Student: The target is a type II toxin-antitoxin system VapC family toxin from a Gemmatimonadales bacterium.

Target sequence: MLPGGAGGRTPSASAREHGSRGTSDESGAARDSHAPPEASEAHRTRYAGTGRSGTLSGRPRRVSAAYVDTSAIVSITFVEAGADEIVRRLRGCRDLMSSNLLEAELRSVCAREGKPFPGDLVSGFSWVQPNRPLSAEMRTALRAGYLRGADLWHVACALYVARRPSDVSFITLDERQAEVAAALNFRIA

Starting minibinder: KKKKKEKEKKEMKKLAELKRKLAAAYKKANSNGGDGKSYFFYEIIELYYEFQKLKKKIEKEKQ

Computed backbone of the complex, before any changes:
Amino acid sequence: MLPGGAGGRTPSASAREHGSRGTSDESGAARDSHAPPEASEAHRTRYAGTGRSGTLSGRPRRVSAAYVDTSAIVSITFVEAGADEIVRRLRGCRDLMSSNLLEAELRSVCAREGKPFPGDLVSGFSWVQPNRPLSAEMRTALRAGYLRGADLWHVACALYVARRPSDVSFITLDERQAEVAAALNFRIA
Amino acid sequence: KKKKKEKEKKEMKKLAELKRKLAAAYKKANSNGGDGKSYFFYEIIELYYEFQKLKKKIEKEKQ
């Protein structure tokens, strides 16, 4: 959508879209659709080493990345059942990732409950920022089991960012989401 | 009654200590020793969770 709704950006640079050189293009479809996942790496704001299969540690020991679902962070924020286990699992993870949907969900829950948003709790996350639709990832996830939209988005983002699912822990308190992630070979334990 | 007040004082002192430790961890992480290494971020998560647990315990004791 246009950021014009946000009011933050006037179209001073506006080109009517068509003119920027680049022209190239409005074949924006080309840009957004079939790019290899690596083309999106700058948007993911991830350490390049995440895809290097353990090179980050330089040792046999695995230092793994984790994709964190909103339910996990909510449990810590509100001291809910399962939070102790989440904190223990995060101890072994070096790079924590999620998508901006996590921020939206957490801000919404905090507002509903009258609690301050715990910005510092999530400040160290690497944010997956897909530069294309994740239609293929969504279809792959749904073949492994039904997920409602928000849960599906998180799994799709994890698939998008992982070179191999087995290199990434998927951290959630949602049983169905965990079952789907396990079927896709993410690390669940 | 006086002993209950002493327990509350100890818990509030611990809560303040956790808050100070949490603030220090945030400052350390943000002063950029670097690269936002998850070691510092994990410490923030643990301290935040301990703080929230104690806060909830204190609230529960007050009913």
């Amino acid at each position: 959508m246009l950021p014009g709704g946000a009011g933050g950006r006037t179209p001073s640079a506006s080109a009517r879209e068509h003119g920027s050189r680049g022209t190239s293009d409005e074949s924006g479809a080309a840009r957004d659709s079939h790019a290899p996942p690596e083309a999106s790496e700058a948007h993911r704001t991830r350490y390049a080493g995440t895809g290097r299969s353990g090179t980050l540690s330089g040792r046999p020991r695995r230092v793994s990345a984790a994709y964190v679902d909103t339910s996990a962070i909510v449990s810590i924020t509100f001291v809910e059942a399962g939070a102790d286990e989440i904190v223990r699992r995060l101890r072994g993870c070096r790079d924590l990732m999620s998508s901006n949907l996590l921020e939206a969900e957490l801000r919404s829950v905090c507002a509903r409950e009258g609690k301050p948003f715990p910005g510092d709790l999530v400040s160290g996350f690497s944010w997956v920022q897909p530069n294309r639709p994740l239609s293929a990832e969504m279809r792959t996830a749904l073949r492994a089991g039904y997920l409602r939209g928000a849960d599906l988005w998180h799994v799709a983002c994890a698939l998008y960012v992982a070179r191999r699912p087995s290199d990434v822990s998927f951290i959630t308190l949602d049983e169905r989401q965990a079952e789907v992630a396990a079927a896709l070979n993410f690390r669940i334990a | 009654k006086k002993k209950k007040k002493e327990k509350e004082k100890k818990e509030m002192k611990k809560l303040a200590e956790l808050k100070r430790k949490l603030a220090a961890a945030y400052k350390k992480a943000n002063s950029n020793g670097g690269d936002g290494k998850s070691y510092f971020f994990y410490e923030i998560i643990e301290l935040y969770y301990e703080f929230q647990k104690l806060k909830k315990k204190i609230e529960k004791e007050k009913q």

Tutor: Every structure and change in binding here is predicted, not measured.

Student: The first step mutates the binder's second helix with Tyr42Phe and Ile45Met. Tyr42 touches target Leu90 and hydrogen-bonds to Arg91; Ile45 touches target Leu90 and Leu121. Is binding tighter or looser?

Tutor: Neither; predicted binding is about the same, so the starting design stays. Phe42 gives up the hydrogen bond but reaches target Cys93, Arg94 and Leu96, while Met45 adds Ile76 and Val87. Gains and losses may cancel.

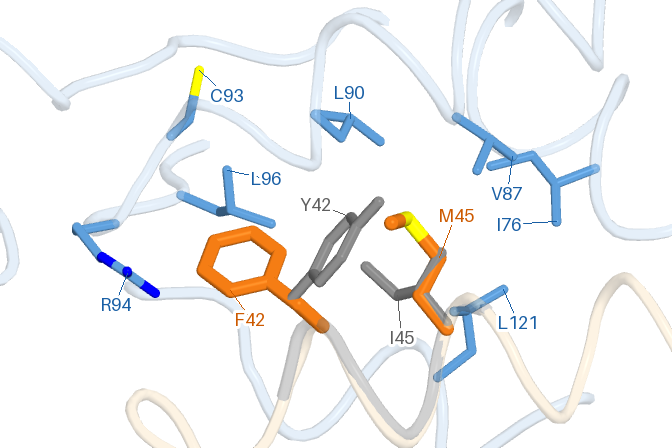
Tyr42Phe and Ile45Met near target Leu90 and Leu121, with old side chains gray, new ones orange and target residues blue. Throughout, dashed lines are the polar contacts of just the one model drawn; some don't hold up in repeat predictions, and the text doesn't count them.

Student: Should I prioritize Tyr26Arg with Tyr49Arg? Tyr26, in the first helix, rests against target Asp120. Tyr49, in the second, covers target Ile76, Val79, Ala83 and Val87 and hydrogen-bonds to Asp84's side chain and backbone.

Tutor: No, predicted binding falls sharply. The arginines form salt bridges with those aspartates, but Arg49 keeps only Val87 of the nonpolar patch. Charge pairing probably cannot repay that lost packing, though either mutation could contribute.

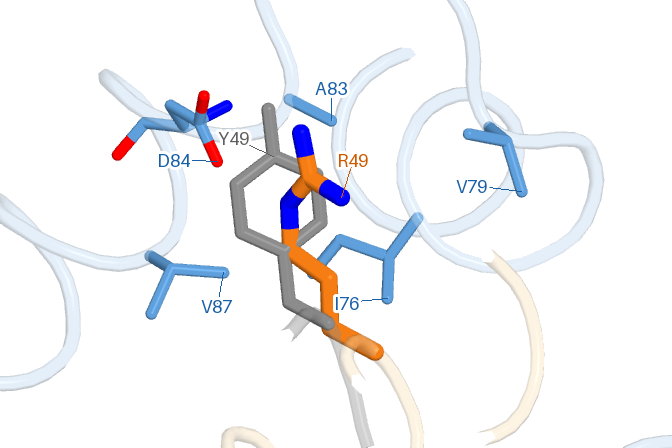
Tyr49Arg with target Ile76, Val79, Ala83, Asp84 and Val87.

Student: Is Ile45Met with Tyr49Leu, changing the residues on target Leu90 and that patch, likely to make the binder stickier?

Tutor: No, it is predicted to be less sticky. The binder shifts, Met45 reaches target Leu96 and Phe125, and Leu49 loses Val87 and the Asp84 hydrogen bonds. Binder Gln52 and Lys56 also lose hydrogen bonds to the target backbone, so the cost may be spread out.

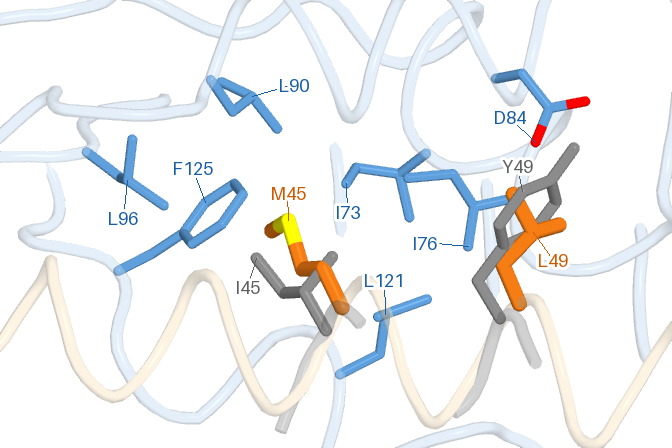
Tyr49Leu and Ile45Met near target Ile76, Asp84, Leu90 and Phe125.

Student: Would Tyr39Val with Tyr48Phe improve the binder? Tyr39 has no lasting target contact; Tyr48 lies against target Ile76, Pro118 and Leu121.

Tutor: Probably not; the prediction looks unchanged. Val39 stays uninvolved, and Phe48 keeps those partners and adds Thr77. The ring seems to matter more than its hydroxyl.

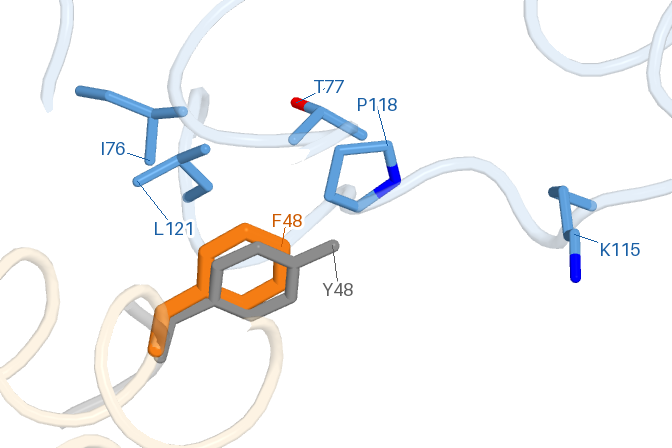
Tyr48Phe with target Ile76, Thr77, Pro118 and Leu121.

Student: How does binding respond to Tyr39Gln with Lys56Arg? Lys56 touches target Val79 and hydrogen-bonds to its backbone.

Tutor: It is computed to stay about level. Gln39 makes no persistent contact. Arg56 adds a hydrogen bond to target Phe78's backbone, perhaps worth little where water can compete.

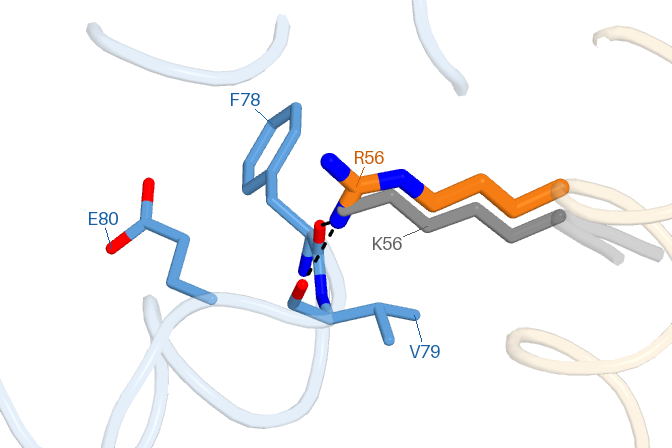
Lys56Arg beside target Phe78, Val79 and Glu80.

Student: Should Glu46Met with Lys56Glu be a priority? Glu46 forms a salt bridge with target Arg91, and Lys56 has that Val79 bond.

Tutor: There is no particular reason; predicted binding holds steady. Met46 loses touch with the target, and Glu56 meets Val79 without the hydrogen bond. Neither polar link appears essential.

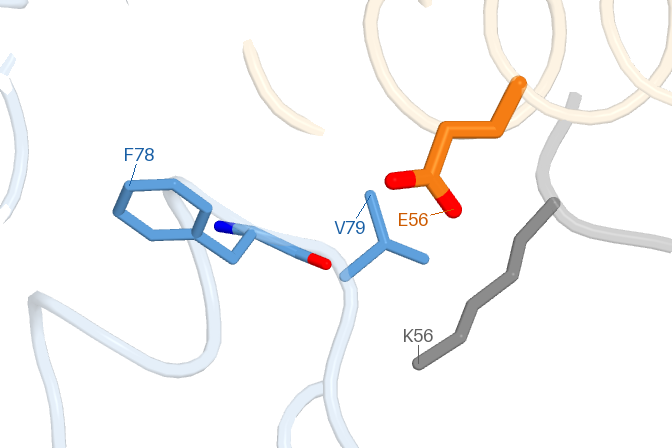
Lys56Glu beside target Phe78 and Val79.

Student: Might Tyr48Met with Tyr49Phe be stickier? These are the tyrosines flanking target Ile76.

Tutor: No, it is predicted to be less sticky. The binder moves, and Met48 leaves target Ile76 and Pro118, touching just Asp120 and Leu121. Phe49 keeps its packing but loses the Asp84 hydrogen bonds. Either loss could be responsible.

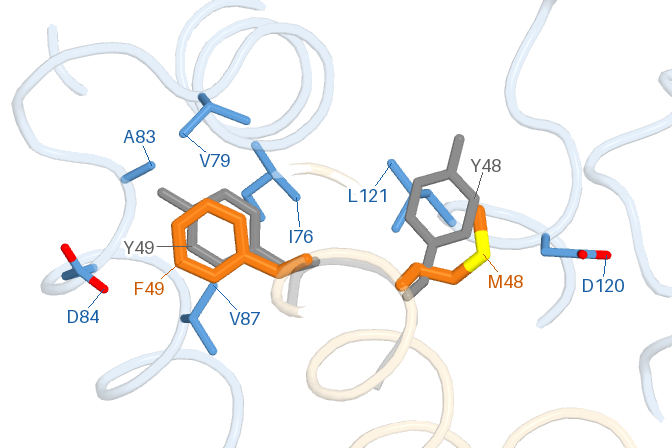
Tyr48Met and Tyr49Phe near target Ile76, Asp84 and Leu121, with the old binder laid onto the new pose.

Student: Would Phe41Met with Tyr42His make a better binder? Phe41 contacts target Leu96, Leu121, Val122, Gly124 and Phe125, while Tyr42 meets Leu90 and Arg91.

Tutor: Probably, yes; predicted binding improves, making this the best design so far. The binder resettles, with Met41 on target Leu96 and Gly124, and His42 only grazing Leu90, Gly92 and Cys93. These sparser contacts don't explain the gain, and neither mutation can be credited alone.

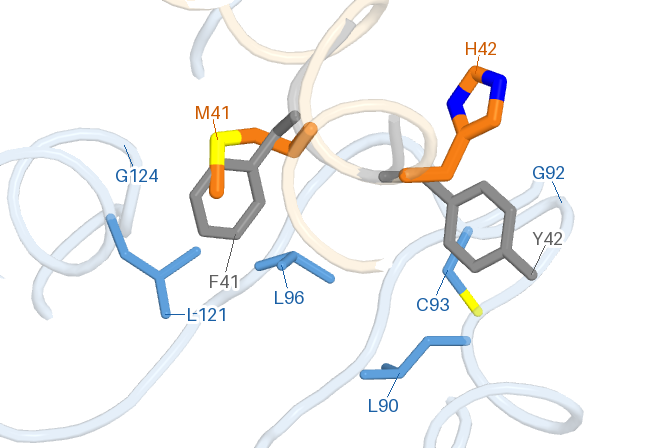
Phe41Met and Tyr42His near target Leu90, Leu96 and Gly124, with the old binder laid onto the new pose.

Student: With those carried forward, does Tyr49Leu with Gln52Asn tighten or loosen binding? Tyr49 still covers its patch, and Gln52 hydrogen-bonds to target Thr77's backbone.

Tutor: Neither, by prediction. Leu49 loses target Val79 and the Asp84 hydrogen bonds but keeps Val87 this time. Asn52 hydrogen-bonds to Lys115 and the backbones of Ile76 and Thr77, possibly compensating. So tyrosine at 49 seems replaceable in some settings.

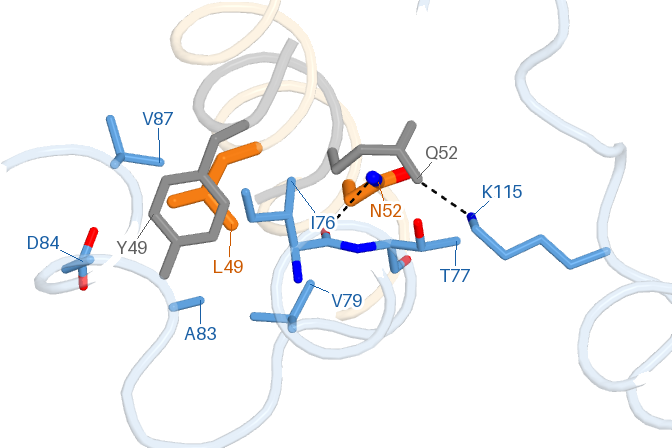
Tyr49Leu and Gln52Asn near target Ile76, Thr77, Asp84 and Lys115.

Student: Should I favor Ser31Thr with Ile44Met? Ser31, in the first helix, has no stable target contact, and Ile44 now just brushes target Leu121.

Tutor: Not especially; expected binding is similar. Thr31 stays out of the interface, and Met44 meets target Asp120 as the binder shifts. A nonpolar side chain probably gains little against a carboxylate.

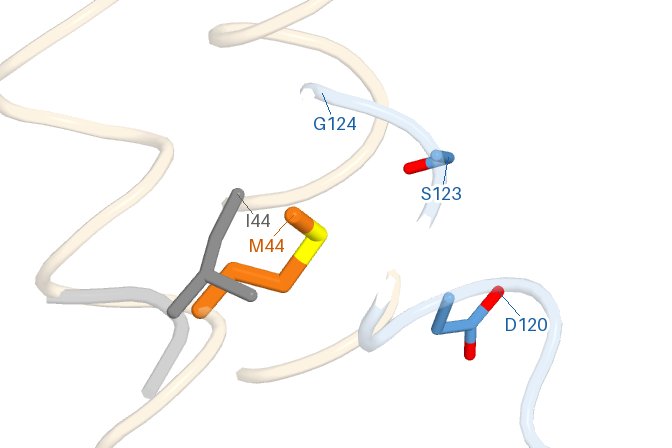
Ile44Met near target Asp120, Ser123 and Gly124, with the old binder laid onto the new pose.

Student: Is Tyr48Ser with Tyr49Lys likely to be stickier? Together, those rings cover target Ile76, Val79, Val87, Pro118 and Leu121.

Tutor: No, it is predicted to be far less sticky. The variant cannot be placed reliably on the target, so its contacts are unknown. A small polar residue and a charged one presumably cover this greasy surface poorly.

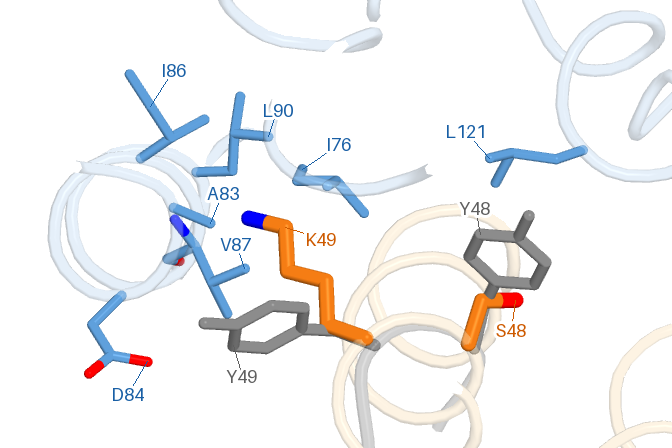
Tyr48Ser and Tyr49Lys near target Ile76, Val87 and Leu121, with the variant laid onto the earlier design's pose.

Student: Would Glu46Gln with Gln52Asn help? The old residues bind target Arg91 and Thr77's backbone, respectively.

Tutor: Probably not; the prediction hardly moves. Gln46 loses the salt bridge and only skims target Val87 and Arg91, while Asn52 again bonds to Ile76, Thr77 and Lys115. Both effects may be small, or they may offset.

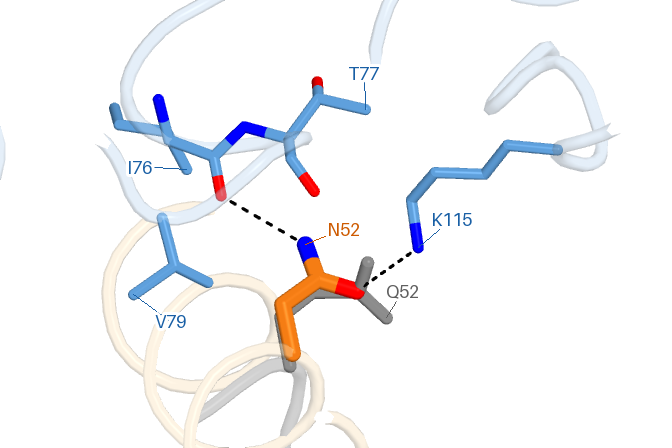
Gln52Asn with target Ile76, Thr77, Val79 and Lys115.

Student: What about Ile44Met with Gln52Asn, replacing the light touch on target Leu121 and the bond to Thr77? Tighter or looser?

Tutor: Predicted binding is tighter, and this becomes the best design so far. Met44 now lies against target Leu121, and Asn52 repeats its hydrogen bonds. Binder Ile45 regains Leu121, while Lys37 and Tyr48 gain hydrogen bonds to target Gly124's backbone and Thr77. Neither mutation helped in its earlier pairings, so the gain may need both.

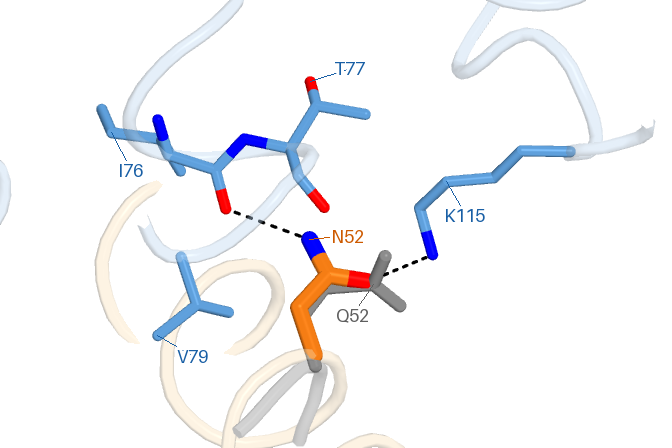
Gln52Asn among target Ile76, Thr77, Val79 and Lys115.

Student: Building on that, should I prioritize Glu46Tyr with Tyr49Glu? Glu46 touches target Val87 and pairs with Arg91; Tyr49 still hydrogen-bonds to Asp84.

Tutor: No, predicted binding drops steeply. Tyr46 touches target Arg91 without a salt bridge. Glu49 loses Val79 and Ala83 and puts negative charge beside Asp84, and the binder shifts. Since the salt bridge was dispensable earlier, Glu49 is the likelier cause.

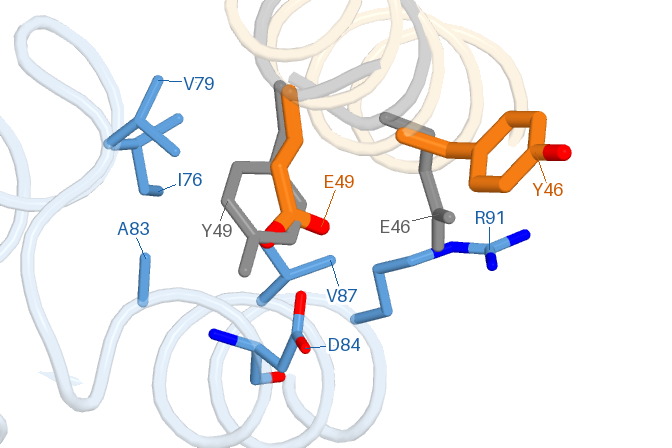
Tyr49Glu and Glu46Tyr near target Asp84, Val87 and Arg91.

Student: Could Lys13Ala with Leu22Tyr make it stickier? Both sit in the first helix, without regular target contacts.

Tutor: No, predicted binding is about unchanged. Ala13 remains uninvolved. In a shifted pose, Tyr22 touches target Asp120 and hydrogen-bonds to Leu121's backbone, showing that added contacts need not improve a prediction.

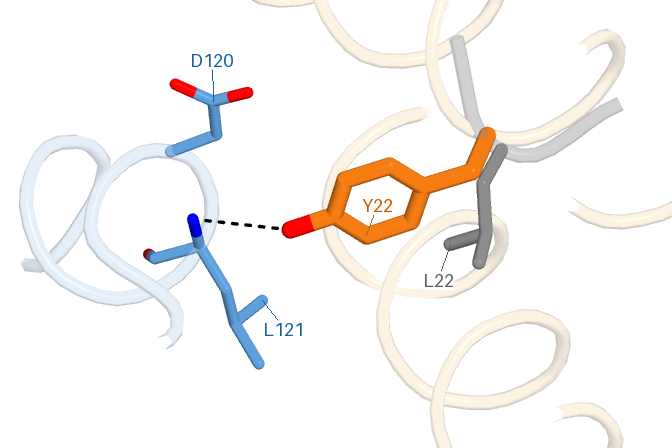
Leu22Tyr with target Asp120 and Leu121.

Student: Which design is best overall?

Tutor: The one carrying Phe41Met, Tyr42His, Ile44Met and Gln52Asn. It is predicted to bind better than the start, with a confidently modelled interface.

Final sequence: KKKKKEKEKKEMKKLAELKRKLAAAYKKANSNGGDGKSYFMHEMIELYYEFNKLKKKIEKEKQ

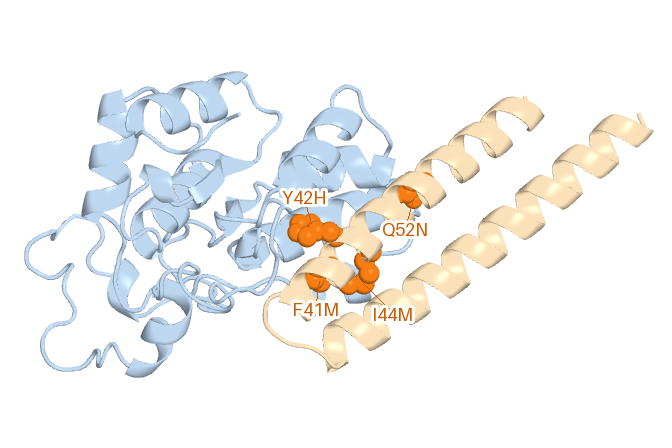
The final complex, with the target pale blue, the binder pale orange and side chains that differ from the start as orange spheres.

Student: What does this target want from a binder?

Tutor: The predictions favor a largely nonpolar face on the binder's second helix: Ile45 against target Leu90 and Leu121, an aromatic ring at 48 over Ile76 and Pro118, and Tyr49 over Val79 and Val87, hydrogen-bonding to Asp84. They also favor two pairs: Met41 with His42, near target Gly124 and Leu90, and Met44 with Asn52, reaching target Leu121 and the Ile76–Thr77 backbone. Binder positions 39, 46 and 56 look tolerant. Avoid replacing both rings at 48 and 49 with polar residues, and avoid charge at 49: every variant with either sign there is predicted to bind far worse, though each carries a second mutation.